Computed binder design against an HNH nuclease domain-containing protein from Mycobacteriales

The most distinctive feature of this target site is a glutamate in a loop, an acidic residue in a surface otherwise rich in lysine, arginine, histidine and greasy side chains. HNH domains are best known for cutting nucleic acids. The binder is a 79-residue minibinder. All structures and binding outcomes described here are computed predictions, not laboratory measurements.

Target sequence: MTEIIIDGETVPLQMGRERRLFPAHLRKAIILRDETCIKCGAPPSHTQVHHIQHWTDDGNTDLDNGCLLCQRCHTQVHHHGWDILLGYDRHPWLIPPADIDPQRRALPAHNRRTMRLDDAA

Starting binder sequence: SNEEEKAFIEFLIIIFKKKKKEAGGNPKKLRKYLKMAIEIMEEAGFNKKKVIKLKKEVEKAKDKDLLKYFKILIKILEN

Modelled complex:
């Protein structure tokens, strides 16, 4: 039985279509790495595993193209000019849009910093 | 495929080593991360017998032994 720890998003294995969806072992590995939403720190029960590079932009469902985001932060990344990338350390970094930080300085994911991104607003 | 499995194993080694280091000597973090790491190994199906044995040992483990078991788990991936 393939079970998902991410609350509200139980992703069933479709008949051999696992490449588009993150299989359970990849999702669990991403949850261990990120622990919470990488932007705001929401617990994993309020998050989904999100493609860093979109599937429609040739983003693969693989181990280095996923991160944890809650629904609100997922929307902000999609619609407000945030970029996410994996650094050399294989951990996610957030790149704010220029209207939030004109220098677009990379921020480490929430579990690696003491300051929450919501405090920067 | 064999390449995808190798890439996943490499990813796990990197993440497990990082989480072991982040936990340091903190037994609560060690137990949390070790439990999660074992669940990942169970789900992936690697070395089922060794992972099942390790899971049982960790459930009974004293705090002083958790770092040892974390190292054993990583070694399973490296071999």
């Amino acid at each position: 039985m393939t079970e998902i720890i991410i609350d509200g998003e139980t992703v069933p294995l479709q008949m051999g279509r696992e490449r588009r969806l993150f299989p359970a072992h990849l999702r669990k590995a991403i949850i261990l790495r990120d622990e919470t939403c990488i932007k705001c720190g929401a617990p994993p029960s309020h998050t989904q595993v999100h493609h860093i590079q979109h599937w429609t932009d040739d983003g693969n469902t693989d181990l280095d193209n996923g991160c944890l985001l809650c629904q609100r932060c997922h929307t902000q990344v999609h619609h407000h000019g945030w970029d996410i990338l994996l650094g050399y350390d294989r951990h996610p970094w957030l790149i704010p849009p220029a209207d939030i930080d004109p220098q677009r300085r990379a921020l480490p994911a929430h579990n690696r910093r003491t300051m929450r991104l919501d405090d920067a607003a | 495929s064999n390449e995808e499995e190798k890439a996943f194993i490499e990813f796990l080694i990197i993440i497990f080593k990082k989480k072991k280091k982040e936990a340091g000597g903190n037994p609560k973090k060690l137990r949390k991360y070790l439990k999660m790491a074992i669940e990942i190994m169970e789900e992936a199906g690697f070395n089922k017998k060794k992972v099942i044995k390790l899971k049982k040992e960790v459930e009974k483990a004293k705090d002083k032994d958790l770092l040892k078991y974390f190292k054993i788990l990583i070694k399973i991936l490296e071999n």

The glutamate is target E35. Near it lie the target helix residues A24, H25, L26, K28, A29, I31, L32 and R33, with L63, R90, H91, N111, R112 and M115 completing the site. The starting binder is modelled with two helices against this surface. On helix 1, F8 covers target H25 and L26, F11 meets L63, and I15 and F16 cover L32. K19 pairs with target E35 and hydrogen-bonds to the backbone of L32 and R33. On helix 2, K32 and Y33 also reach target E35, M36 and I40 sit over the greasy face around L32, and E43 pairs with target K28. In each step below, swaps are made on the reference, the best design so far.

1. The swaps are E to D at position 4 and E to I at position 43. Binder E4, on helix 1, has no steady target contact. Binder E43, on helix 2, packs against target A24 and H25 and forms a salt bridge with K28. Carrying both swaps, the binder is predicted to bind like the reference, which stays unchanged. I43 still packs against A24, H25 and K28 but gives up the salt bridge, while D4 remains without contact. Greasy packing may offset the lost charge pairing.

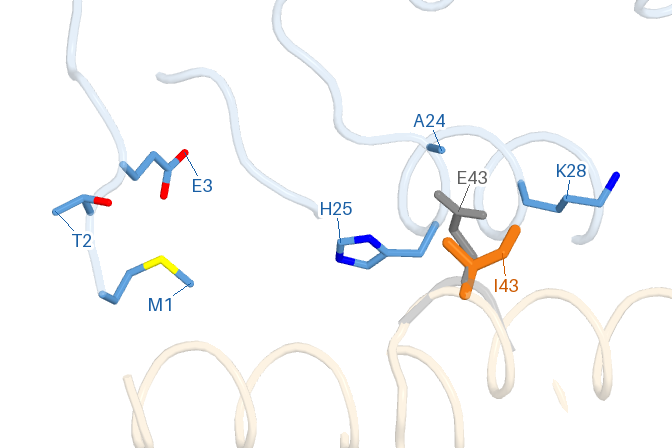
Close-up of E to I at position 43, with the old side chain gray, the new one orange and target residues, including A24, H25 and K28, blue. In every panel, a dashed line is a polar contact in that particular model; the text counts only contacts that most of the models share.

2. The swap is K to G at position 32. Binder K32, on helix 2, forms a salt bridge with target E35. K32G against the reference, in predicted binding: advantage to the reference, which is kept. G32 has no steady contact, and nearby K19 loses its hydrogen bond to the backbone of target R33, Y33 its packing on E35, and E43 its packing on A24. The likely reason is the loss of a positive charge beside an acidic target residue.

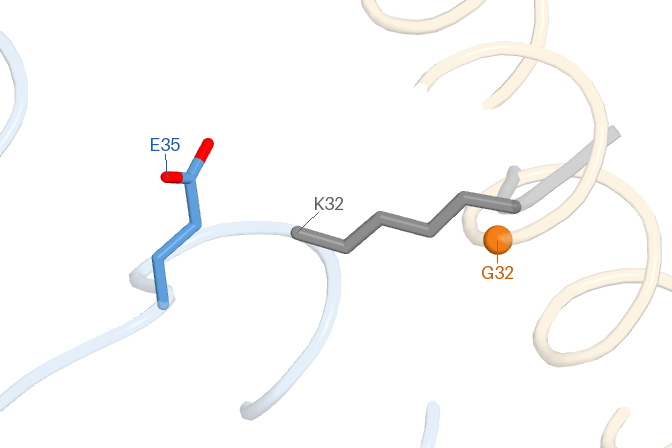
Close-up of K to G at position 32, near target E35.

3. The swaps are A to W at position 7 and L to W at position 12, both on helix 1. Binder A7 has no steady target contact, and L12 only grazes target A29. Predicted engagement of the target by the double variant wanes severely, and the reference stands. The model settles on no reliable placement for the complex, so no new contacts can be read. Two bulky tryptophans may be too large for this face of the helix, though the pair does not show which one matters more.

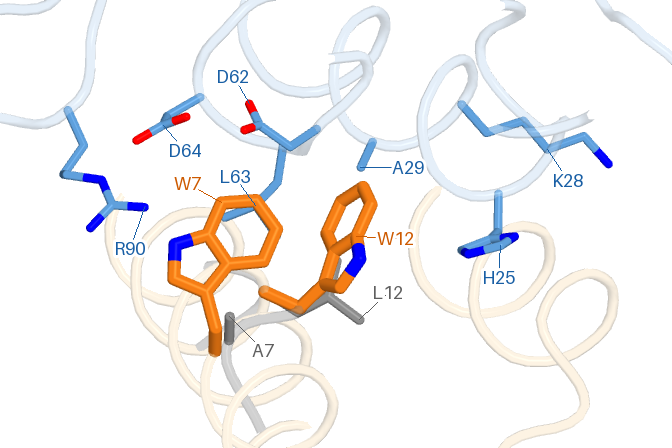
Close-up of L to W at position 12 and A to W at position 7, with the variant laid onto the earlier design's pose near target H25, A29 and L63.

4. The swaps are E to K at position 22 and A to G at position 44. Binder E22, on helix 1, sits close to target E35, where two negative charges face each other. Binder A44, on helix 2, packs against target H25. The double variant is predicted to bind the target about as strongly as the reference, which is not replaced. K22 now forms a salt bridge with E35 and a hydrogen bond to the backbone of target N111, while G44 only grazes H25. F8 also gains packing on A29, and K19 on E35. The charge reversal suits E35, but the contacts do not explain why this brings no predicted gain.

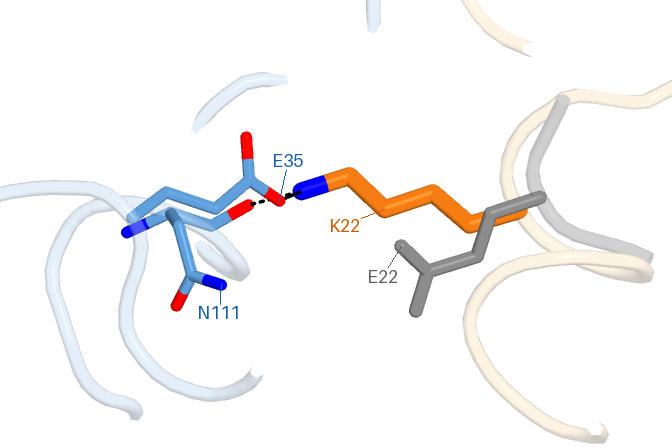
Close-up of E to K at position 22, with target E35 and N111.

5. The swaps are F to Y at position 8 and L to F at position 12, both on helix 1. Binder F8 packs against target H25 and L26, and L12 grazes A29. The variant's predicted binding parallels that of the reference, which stays. Y8 keeps its contacts and adds L63, F12 packs on H25 and A29, and I15 gains A29, while K19 loses its packing on R33. Both new residues are aromatic, which probably lets them share this partly greasy patch.

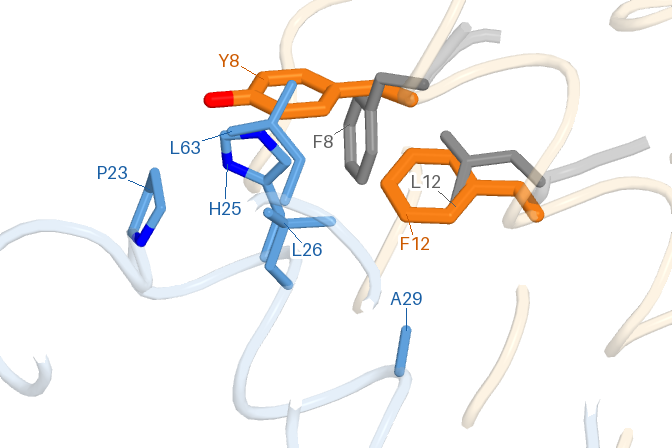
Close-up of F to Y at position 8 and L to F at position 12, near target H25, L26, A29 and L63.

6. The swaps are K to R at position 19 and E to I at position 43. Binder K19, on helix 1, pairs with target E35, packs on L32 and R33, and hydrogen-bonds to their backbone. Binder E43 touches A24 and H25 and pairs with K28. Carrying both swaps, the binder is predicted to bind far worse than the reference, which is retained. No dependable pose emerges, so the new contacts are unknown. E to I at position 43 was tolerated alongside another swap in step 1, so suspicion falls on position 19: arginine keeps the charge but is bulkier than lysine.

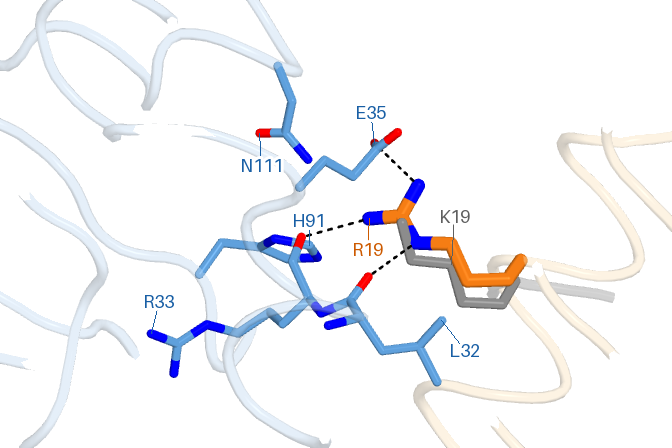
Close-up of K to R at position 19, with target L32, R33, E35, H91 and N111.

7. The swaps are K to E at position 18 and K to G at position 32. Binder K18, on helix 1, packs on target H91, and K32 pairs with E35. The double variant against the reference, in predicted binding: advantage to the variant, which becomes the new reference. The pose shifts. E18 hydrogen-bonds to H91, G32 has no steady contact, and binder E22 gains a salt bridge with target R112 and packing on M115. Since K32G alone was unfavorable in step 2, the gain probably depends on E18, which places an acid in a basic part of the target.

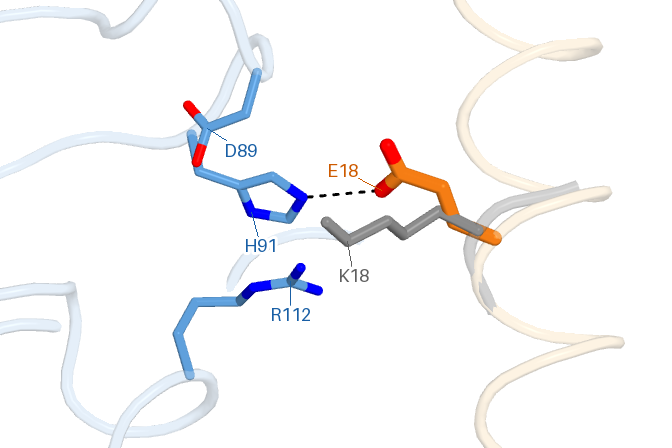
Close-up of K to E at position 18, with target D89, H91 and R112.

8. The swap is E to Q at position 43. In the current reference, binder E43 packs on target H25 and pairs with K28. Predicted engagement of the target by the E43Q variant persists essentially unchanged, and the reference stays. Q43 packs on A24, H25 and K28 without the salt bridge. Elsewhere E18 pairs with target R112 and E39 packs on K28, while E22 loses its packing on M115. Glutamine is similar in size to glutamate, so retained packing may cover for the missing charge.

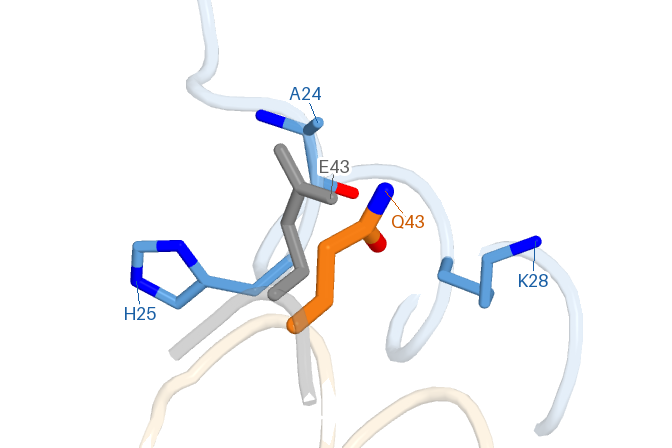
Close-up of E to Q at position 43, with target A24, H25 and K28.

9. The swaps are I to Y at position 15 and I to Q at position 40. Binder I15, on helix 1, packs on target L32 and R33. Binder I40, on helix 2, packs on K28, A29 and L32. The double variant is predicted to bind the target far less strongly than the reference, which is kept. The complex has no trustworthy modelled pose, leaving no contacts to compare. A larger polar-tipped ring and a polar amide both replace compact greasy side chains, a likely poor trade around L32, but their effects cannot be separated here.

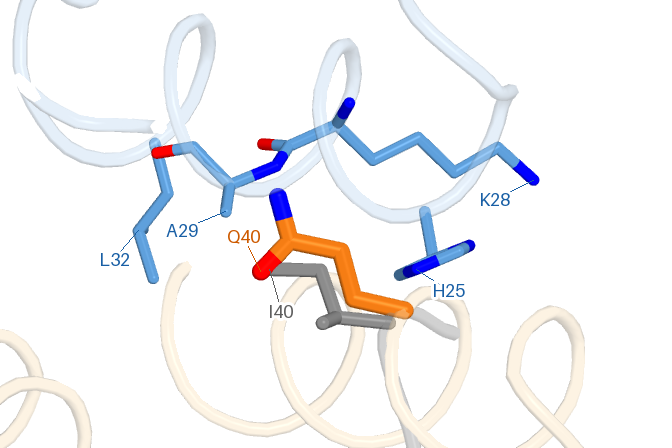
Close-up of I to Q at position 40, with the variant laid onto the earlier design's pose near target H25, K28, A29 and L32.

10. The swaps are I to Y at position 15 and E to K at position 43. Binder I15 packs on target L32 and R33, and E43 touches H25 and pairs with K28. The variant's predicted binding falls far short of the reference, which stands. The binder adopts a different pose: Y15 packs on target L13 and L63 and hydrogen-bonds to D62, while K43 packs on L32 and E35 and pairs with E35. At the original placement, K43 would have brought a positive charge toward target K28, which may help explain the move.

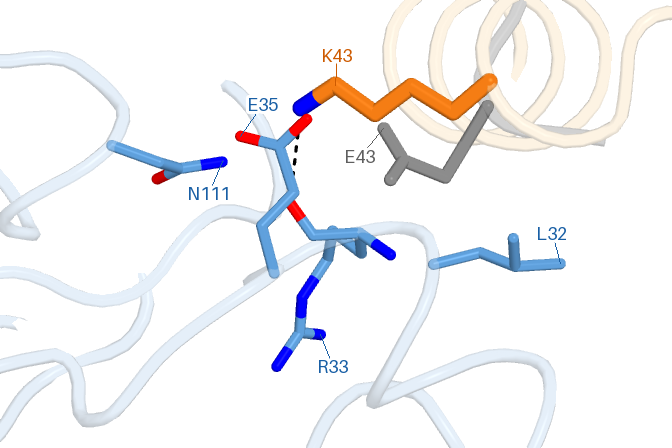
Close-up of E to K at position 43, with the old binder laid onto the new pose near target L32, R33, E35 and N111.

11. The swap is I to E at position 14. Binder I14, on helix 1, makes only slight contact with target R90. Carrying I14E, the binder is predicted to bind like the reference, which remains in place. E14 forms a salt bridge with R90, and E18 gains one with R112. Opposite charges make both pairings sensible, yet the contacts do not show why they add nothing to the prediction.

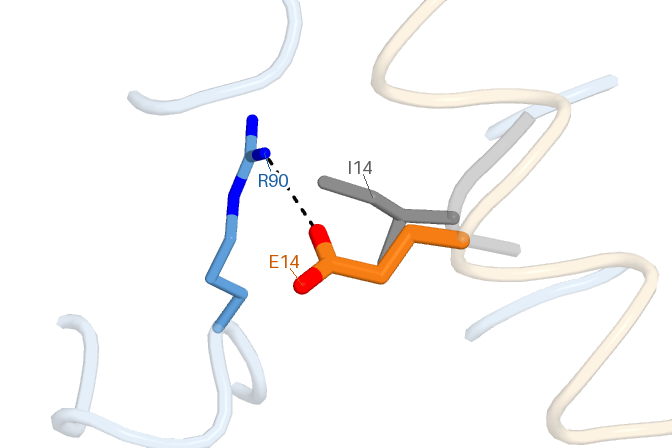
Close-up of I to E at position 14, with target R90.

12. The swaps are M to L at position 36 and E to D at position 43, both on helix 2. Binder M36 packs on target I31 and L32, and E43 packs on H25 and pairs with K28. The double variant against the reference, in predicted binding: advantage to the variant, and both swaps are carried forward. L36 keeps I31 and L32 and adds K28. D43 keeps the salt bridge and also packs on K28, while E18 pairs with R112. Leucine preserves the greasy character and aspartate the negative charge, but the separate contributions are unresolved.

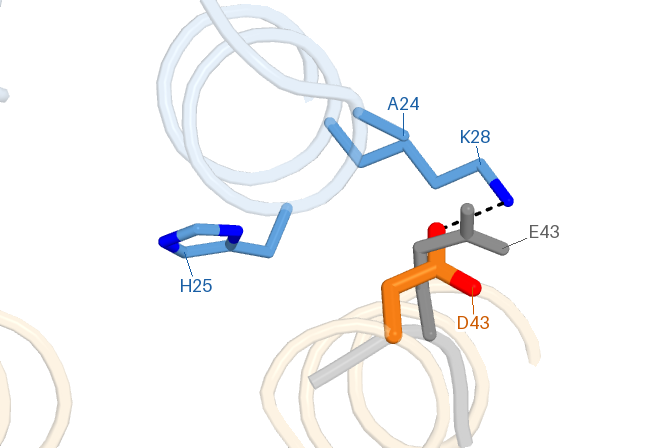
Close-up of E to D at position 43, with target A24, H25 and K28.

13. The swaps are L to R at position 36 and E to G at position 39. Binder L36 packs on target K28, I31 and L32, and E39, also on helix 2, pairs with K28. Predicted engagement of the target by the double variant wanes, and the reference is unchanged. R36 retains only L32, and G39 has no steady contact. K19 loses its packing on R33 and its hydrogen bond to that residue's backbone, and Y33 loses E35. Near K28, the pair adds a positive charge and removes a negative one, a likely reason for the decline.

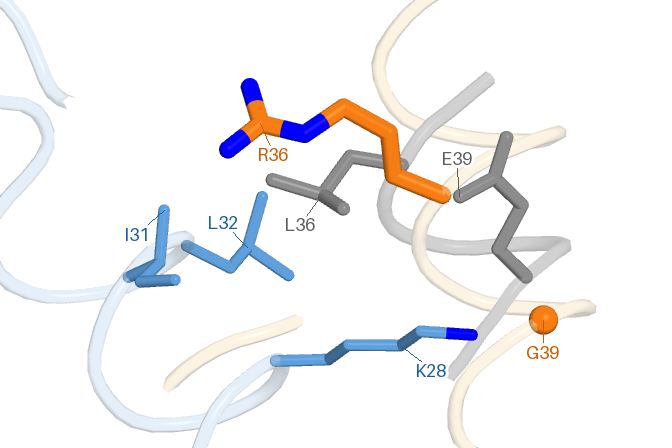
Close-up of L to R at position 36 and E to G at position 39, with target K28, I31 and L32.

14. The swap is F to G at position 11. Binder F11, on helix 1, packs on target L63, D64 and R90. The F11G variant is predicted to bind the target more strongly than the reference, and it takes over that role. G11 only skims L63 and R90, and E18 loses its salt bridge with R112. The contacts do not explain this result, since the design improves in prediction while losing them.

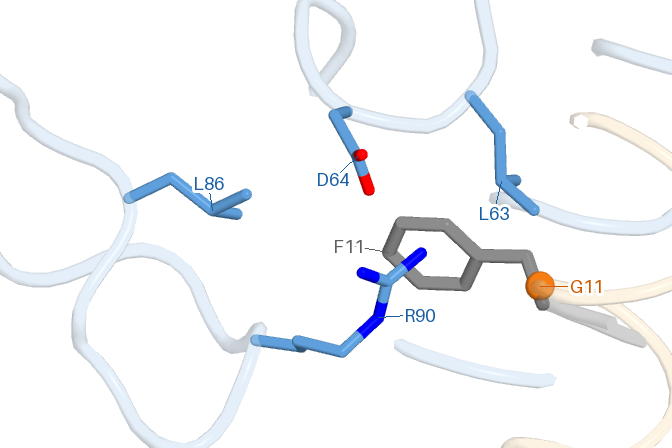
Close-up of F to G at position 11, with target L63, D64, L86 and R90.

15. The swap is A to R at position 23. Binder A23, near the end of helix 1, has no steady target contact. The A23R variant's predicted binding parallels that of the reference, which stays. R23 forms salt bridges with target E35 and D119. Elsewhere, the backbone of binder S1 hydrogen-bonds to target T2, and F8 packs on M15. The new charge pairs are chemically reasonable, but no net gain is predicted, and the contacts do not say why.

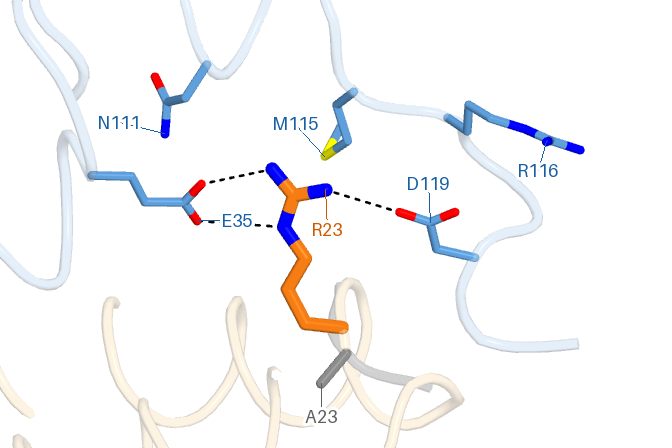
Close-up of A to R at position 23, with the old binder laid onto the new pose near target E35, N111, M115, R116 and D119.

16. The swaps are F to H at position 8 and L to F at position 36. Binder F8 packs on target H25, L26, A29 and L63, while L36 packs on K28, I31 and L32. Carrying both swaps, the binder is predicted to bind worse than the reference, which is kept. H8 gains a hydrogen bond to H25 but loses A29, and F36 keeps all of its predecessor's contacts. The more polar histidine may suit this greasy patch less well, though the larger ring at position 36 could also contribute.

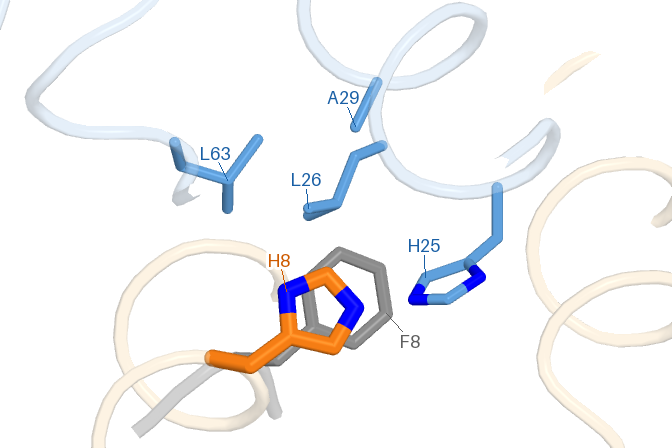
Close-up of F to H at position 8, with target H25, L26, A29 and L63.

17. The swaps are I to D at position 15 and K to W at position 19. Binder I15 packs on target L32, R33 and L63. Binder K19 pairs with E35, packs on L32 and R33, and hydrogen-bonds to their backbone, although it also sits near the like-charged R112. The double variant against the reference, in predicted binding: a large advantage to the reference, which stands. The model finds no convincing pose. One swap puts a charge in a greasy contact and the other removes the charge facing E35, so either could plausibly do harm.

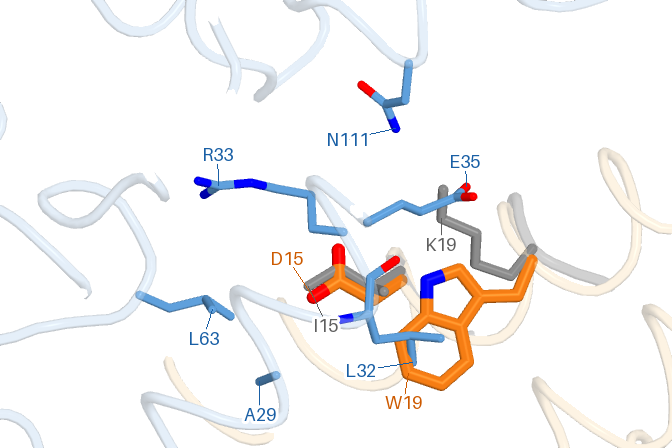
Close-up of K to W at position 19 and I to D at position 15, with the variant laid onto the earlier design's pose near target L32, R33, E35 and L63.

The overall best design is therefore the one from step 14. It carries K18E, K32G, M36L, E43D and F11G, and is predicted to bind far better than the starting binder.

Final binder sequence: SNEEEKAFIEGLIIIFKEKKKEAGGNPKKLRGYLKLAIEIMEDAGFNKKKVIKLKKEVEKAKDKDLLKYFKILIKILEN

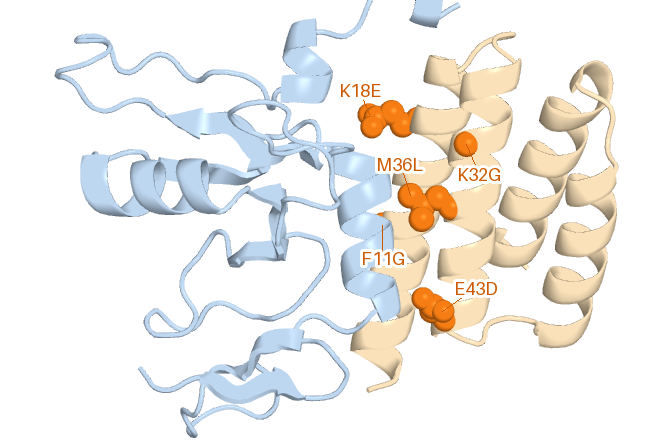
The whole final complex, with the target pale blue, the binder pale orange and the side chains that differ from the start shown as orange spheres.

What this target wants from a binder, as far as the predictions favor anything, is a greasy core framed by well-placed charge. Binder positions 15, 36 and 40 supply the core against target K28, A29, I31, L32 and R33. Isoleucine at 15 is the safest choice, since every design with tyrosine or aspartate there fares far worse, always alongside another swap. Leucine works at 36, where arginine and phenylalanine appear only in weaker pairs. Position 8 favors an aromatic, either phenylalanine or tyrosine, over histidine, with the same doubt about its partner swap.

Lysine at 19 answers target E35, and both designs that replace it do far worse. Acids at 18 and 22 suit the basic patch of H91 and R112. Position 43 accepts several side chains, but lysine there appears only in a failing pair. Glycine at 32 is costly alone in the starting design, yet is carried in the best one alongside E18. Glycine at 11 is favored for reasons the contacts leave open. The predictions advise against paired tryptophans at 7 and 12, polar or charged replacements in the core, and adding charge pairs in the hope that each must help: those gained at positions 14, 22 and 23 bring no predicted advantage.